Mutating a nanobody against ferrous iron transport protein A

The binder covers a surface of ferrous iron transport protein A from Eubacteriales where a helix lies beside several strands and their connecting loops. Much of this surface is hydrophobic, with an arginine on the helix and a histidine on one of the strands. All structures and outcomes described here are computed, and none has been measured in an experiment.

Target sequence: MQTSLFSLNQLAIGQKAQIVNVEALGPLMPRMLDLGAINGTPIEALHRSPTGDPTAYFIRGTVIALRQEDAQKIVIQSFLP

Starting nanobody: QVQLVETGGGLVQAGGSLRLSCAASGNISSIFIMGWFRQAPGKQRELVAAITNSLYGIYADSVKGRFTISRDNTKGSVYLQMNSLKPEDTAVYYCAAIDATRPFAGFDYWGRGTQVTVSS

The two are predicted to dock like this:
């Protein structure tokens, strides 16, 4: 089974993935790391704003909202065993 | 720039019901998500329920079927109807909000909390 890497903004509503890294987030990186957004952390796309941005995600028992410009900097992979 | 004020907490017997209200004031037009968190003594604060400005609701597994979140976008209010209350629901309940226009959009606005106590 091949592991494919994606950007978080490519995760469809209702789908789950695992965080690979958040190194490209720049100023947001420390806050995401404090949240526990590290390699292997599950994340789920929940709902997109009516205006198309931001998108709500479920991670570590809480909800965050990220705009596409930030979500595209988060590397994810398929939720594989 | 956004203030959140909770009301409706109190003491209730197990099996009872309670309705929490949270009024948002200030620059509320950009609030994407409003929600309720709770924190029991010695425990971490946990998400109870959240609701988007298009009224999409999100619930913790422990409260599904018992709690209902609702929102009035014109008043800037969010409500939590809590039914079939258990002693385990005892906690300080906090209203919180996510502003869609901020660069990092976590729950950055918090109320002071309201105590809910469920006795057996």

Residues are numbered sequentially along each chain, not by an antibody numbering scheme. Mutations are always in the binder, and target residues are marked as such.

At the start, F32 in CDR1 lies against target S49, P54, A56 and A65. In CDR2, T52, S54 and Y56 gather around target H47, while I58 touches target L46 and V63. CDR3 places F104 on the target helix, pairs the backbone of A105 with that of target A65, and forms a salt bridge from D108 to target R31. Each candidate is built from and compared with the current lead, initially this starting design.

The first candidate carries F104I/D108G, and predicted affinity is about unchanged. Isoleucine keeps the phenylalanine's contacts with target L28, R31 and M32 and also reaches target L25 and L66. Glycine gives up the salt bridge, and I98 leaves target I64. Gains and losses may cancel, and the starting design stays.

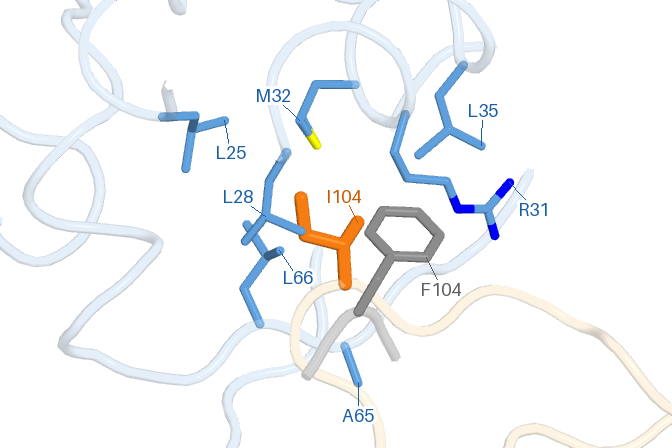
F104I is shown with target L28, R31, M32 and L66, with the old side chain in gray, the new one in orange and target residues in blue. In every panel, a dashed line is a polar contact in that particular model; a bond that most other predictions lack is treated as absent in the text.

With F32R/Y56N/I58V, computed binding goes down sharply. The binder has no reliable placement, so there are no new contacts to read. Putting a charge where F32 met mostly nonpolar residues could be costly, as could shrinking both side chains that covered target L46.

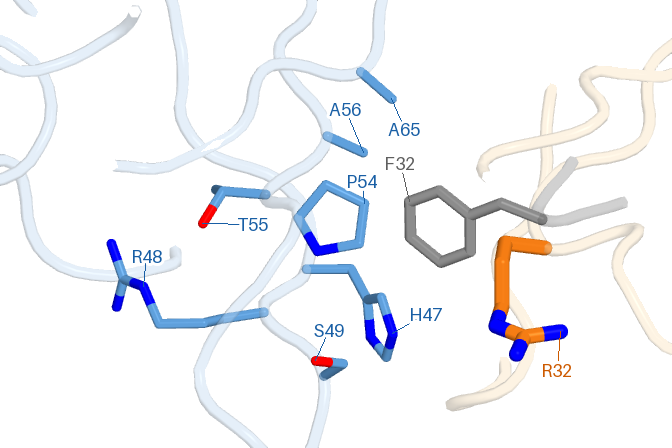
F32R is shown near target S49, P54, A56 and A65.

F32R/S54I/Y56N is a much poorer predicted binder, again without a dependable pose. Isoleucine cannot make the hydrogen bond that S54 made to target H47. The recurrence of F32R and Y56N casts suspicion on that pair without separating them.

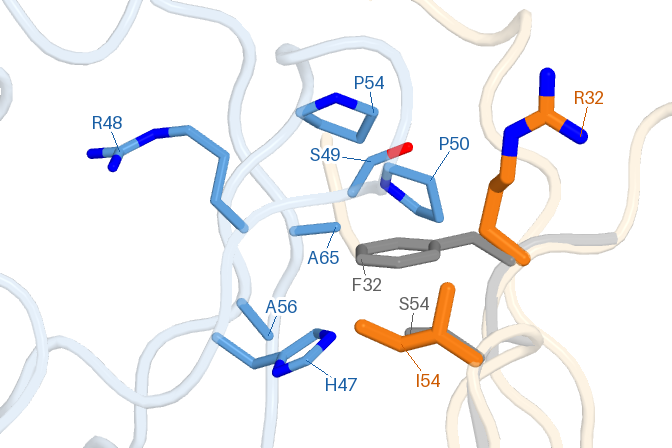
F32R and S54I are shown near target H47, P50, P54 and A56, with the variant laid onto the earlier design's pose.

R102K/A105P leaves computed binding roughly level. Position 102 only grazes target R67 with either side chain. Proline preserves the backbone hydrogen bond to target A65 and settles against target L28, M32 and L66, while the D108 salt bridge disappears. Neither mutation is carried forward.

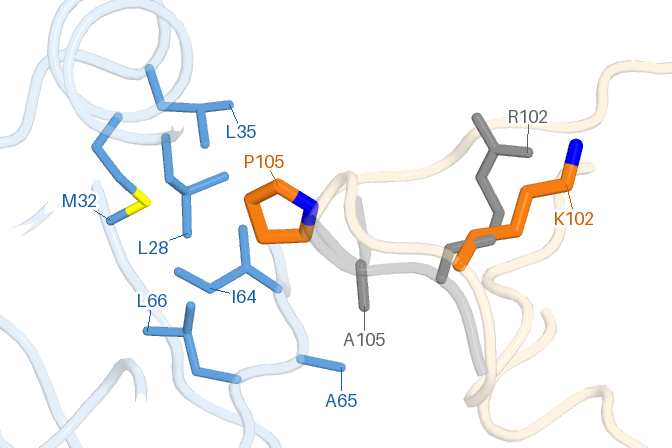
A105P and R102K are shown with target L28, M32, A65 and L66.

For T52N/I58L/D108R, predicted affinity decreases steeply. No trustworthy pose emerges. Arginine at 108 would face target R31 with a like charge, a plausible penalty, but the CDR2 mutations also alter side chains that rested on target H47, L46 and V63.

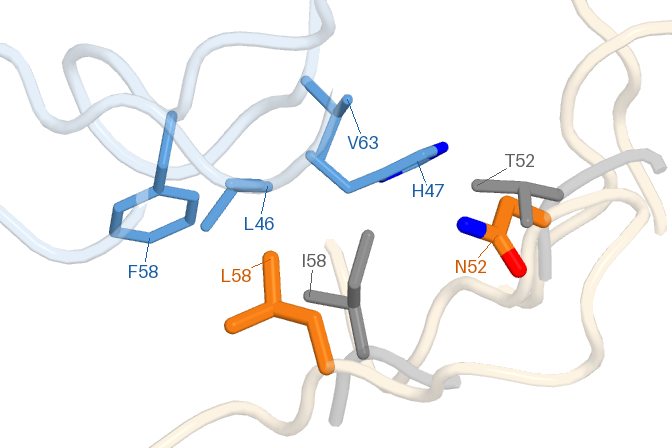
I58L and T52N are shown near target L46, H47, F58 and V63.

T52L/I98L makes little difference to predicted affinity. L52 extends from target H47 to L46 and A56, and in CDR3, L98 adds target A65 to the existing contact with I64. The broader hydrophobic coverage brings no net benefit, and the starting design remains the current lead.

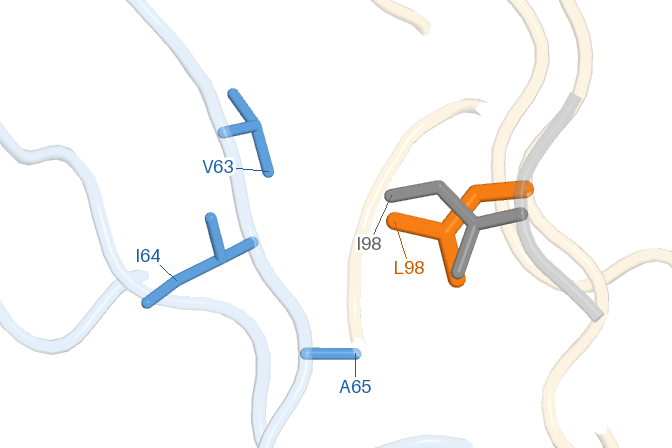
I98L is shown with target V63, I64 and A65.

The modelled interface deteriorates greatly with I98Q/T101S/D108E. The pose becomes uncertain. T101 only brushed target R67, and glutamate retains the charge at 108, so a polar glutamine against target I64 is a reasonable suspect, although the longer acid might also fit badly.

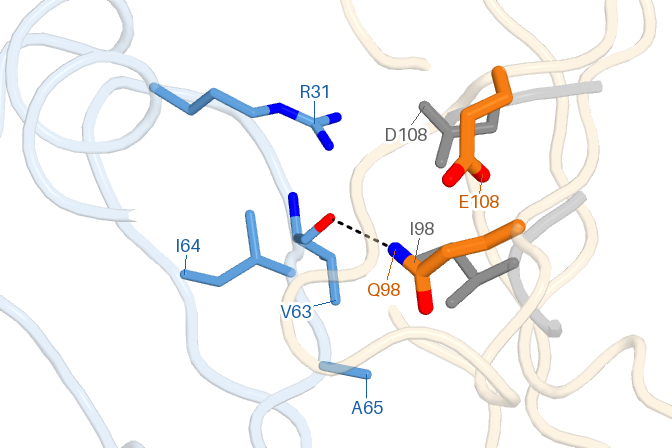
I98Q and D108E are shown near target R31, V63, I64 and A65.

With S54D/D99Y/P103N, predicted affinity increases substantially. D54 keeps the hydrogen bond to target H47 and the contact with P50, and now also packs against the histidine, for which a carboxylate is a good partner. In CDR3, N103 rests on target L28, which proline only skimmed, and the T101 backbone gains a hydrogen bond to target R67. Meanwhile F32 leaves target S49 and A56, and A100 leaves target P54. Position 99 has no persistent contact before or after, so any effect there is probably indirect. The credit cannot be divided, and all three mutations enter the new lead.

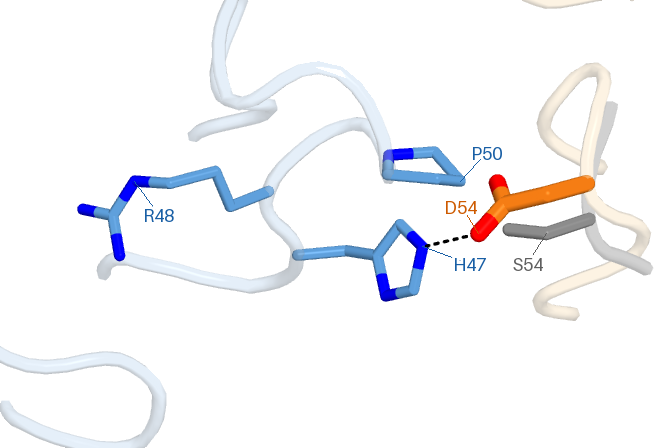
S54D is shown with target H47, R48 and P50.

Computed binding goes down heavily for I33L/T52V. L33 in CDR1 now packs against target V63, and V52 still touches target H47, but D54 loses both its hydrogen bond and its packing. Valine is threonine's shape without the hydroxyl, so a small change in or beside CDR2 may be enough to dislodge the aspartate.

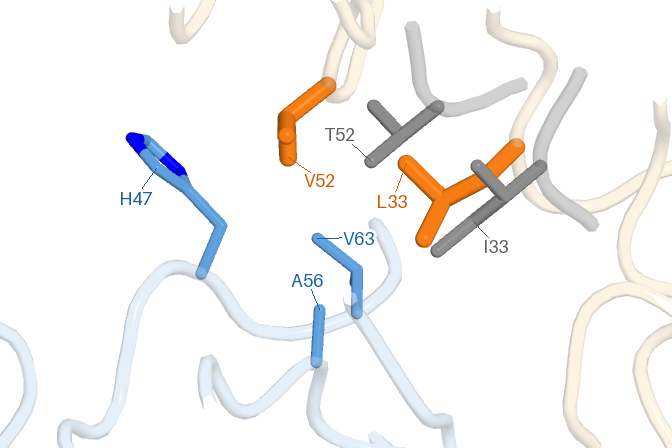
I33L and T52V are shown with target H47, A56 and V63.

Predicted affinity is far lower with Y56L/R102N. Leucine touches target H47 but no longer reaches L46, and I58 comes away from target V63. Position 102 stays at the fringe near target R67. The missing aromatic ring is the more visible change, though the lost positive charge may also matter.

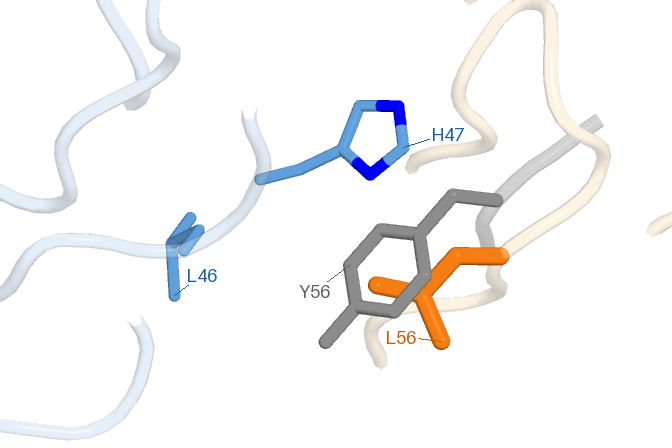
Y56L is shown with target L46 and H47.

Y56V/F104A also makes a much poorer predicted binder. Valine likewise keeps only target H47, and I58 again loses target V63. F104 spanned target L28, R31, M32, L35 and I64, whereas alanine meets just L28 and L66. Both mutations probably leave too little side chain to cover their hydrophobic patches.

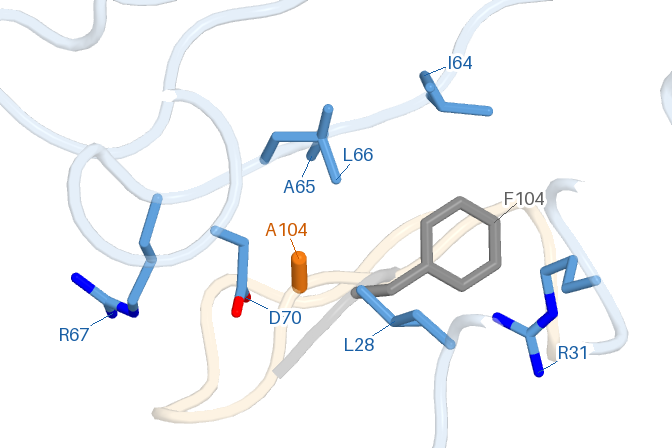
F104A is shown with target L28, R31, I64 and L66.

For F32L/D54K, computed binding goes down by a wide margin. The model finds no convincing pose. Leucine trims the side chain that lay on target P54 and A65, while lysine replaces the acid at target H47 with a long, positive group that cannot accept a hydrogen bond.

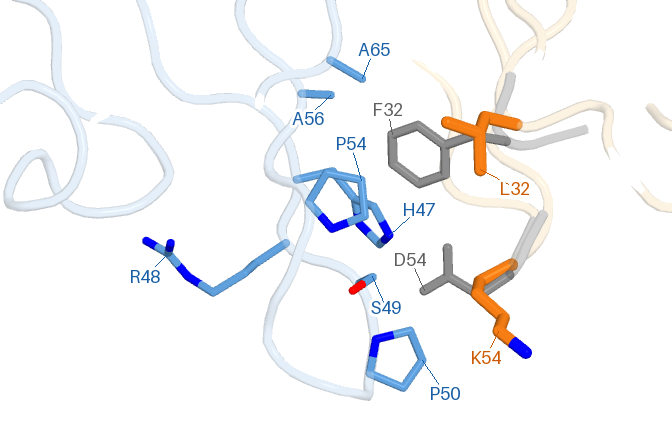
F32L and D54K are shown near target H47, P50, P54 and A65.

Under D54I/Y56T/F104I, the modelled interface deteriorates markedly. I54 lies against target H47 and P50 without a hydrogen bond, and T56 has no lasting contact. I104 holds target L28, R31 and M32, trading L35 and I64 for L66, while I58 and I98 lose target V63 and I64 respectively. With the helix still covered, the weakened CDR2 contacts are the likelier cause.

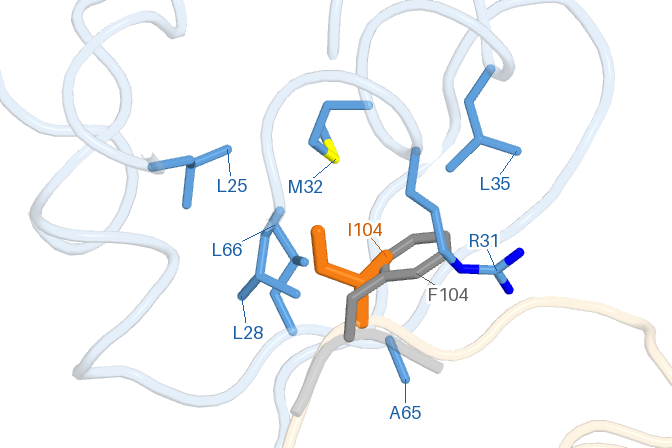
F104I is shown with target L25, L28, R31, M32 and L66.

With F32L/F104I, predicted affinity is higher. I104 fits among target L28, R31, M32, I64 and L66, and its backbone gains a hydrogen bond to target R31. L32 only lightly touches target P54 and A65. A105 now packs against target A65 and I98 moves from target I64 to V63, while Y56 lets go of target L46 and I58 of target V63. A better seating of CDR3 may outweigh those losses, though neither mutation is tested alone. This becomes the current lead, and it suggests that lysine was the main liability in F32L/D54K.

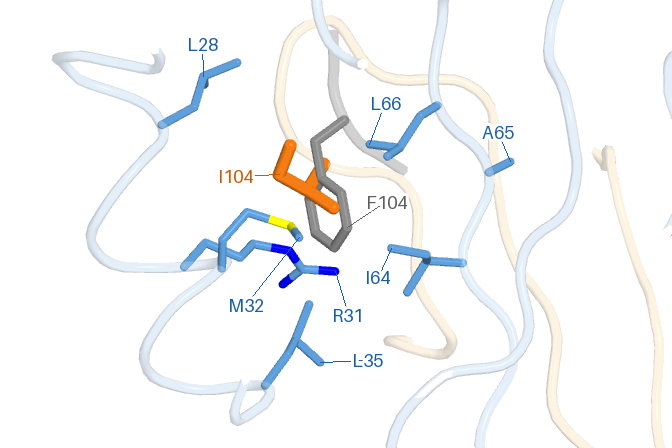
F104I is shown with target L28, R31, M32, I64 and L66.

Y56Q/G106Y sends computed binding far down. Glutamine still touches target H47, as tyrosine did. In CDR3, Y106 presses on target R31, which glycine barely approached, while the D108 salt bridge and the contact between I104 and target I64 vanish. The new ring may crowd the loop, and the loss of Y56 may add to the cost.

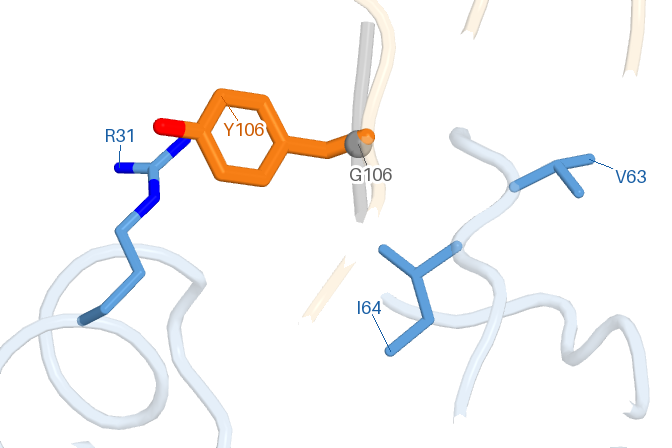
G106Y is shown with target R31, V63 and I64.

Predicted affinity decreases greatly with I98F/A105M/F107Y. F98 shifts from target V63 to I64 and A65, and Y107 swaps packing on target V63 for a hydrogen bond to its backbone. M105 reaches target L28, M32, L66 and D70 and makes a backbone hydrogen bond to target R31, but the pairing with target A65 is gone. N103 and I104 both leave target L28, and T52 leaves target H47. The bulkier side chains appear to gain their contacts by displacing established ones.

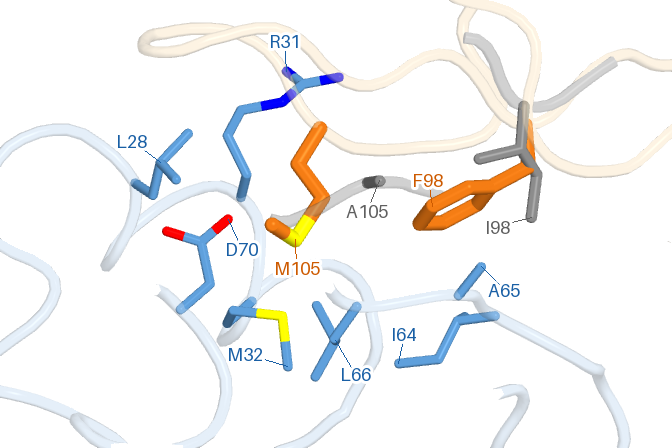
A105M and I98F are shown with target L28, M32, I64, A65 and L66, with the old binder laid onto the new pose.

The best design overall carries F32L/S54D/D99Y/P103N/F104I. It is a far better predicted binder than the start, and its interface is modelled with confidence.

Final nanobody: QVQLVETGGGLVQAGGSLRLSCAASGNISSILIMGWFRQAPGKQRELVAAITNDLYGIYADSVKGRFTISRDNTKGSVYLQMNSLKPEDTAVYYCAAIYATRNIAGFDYWGRGTQVTVSS

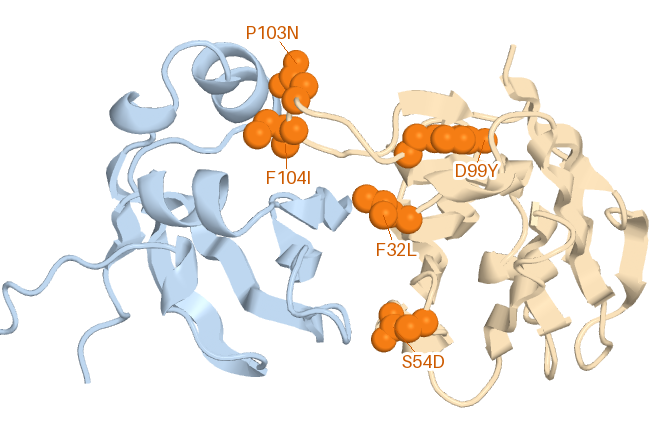
The whole final complex is shown with the target in pale blue, the binder in pale orange and the side chains that differ from the start as orange spheres.

On this target, the predictions favor a binder that holds both the histidine and the hydrophobic patch between helix and strand. At target H47 they favor a short hydrogen-bonding side chain at binder position 54, aspartate in the best design, flanked by T52 and Y56. Every candidate that replaces Y56 has much lower predicted affinity, though always with other mutations present. I58 and framework L47 add hydrophobic cover on target L46 and F58 respectively.

In CDR3, they favor a substantial hydrophobic side chain at 104, such as isoleucine, against target L28, M32, I64 and L66, with N103 alongside. A compact residue at 105 keeps the backbone pairing with target A65, and nonpolar I98 and F107 cover target V63. D108 pairs with target R31, although some candidates lose that salt bridge at no net predicted cost.

The changes to avoid, all inferred from combined mutations, are a positive charge at 32, 54 or 108, isoleucine at 54, loss of the tyrosine at 56, a polar residue at 98, alanine at 104 and added bulk at 105 or 106 that disturbs the loop's existing contacts.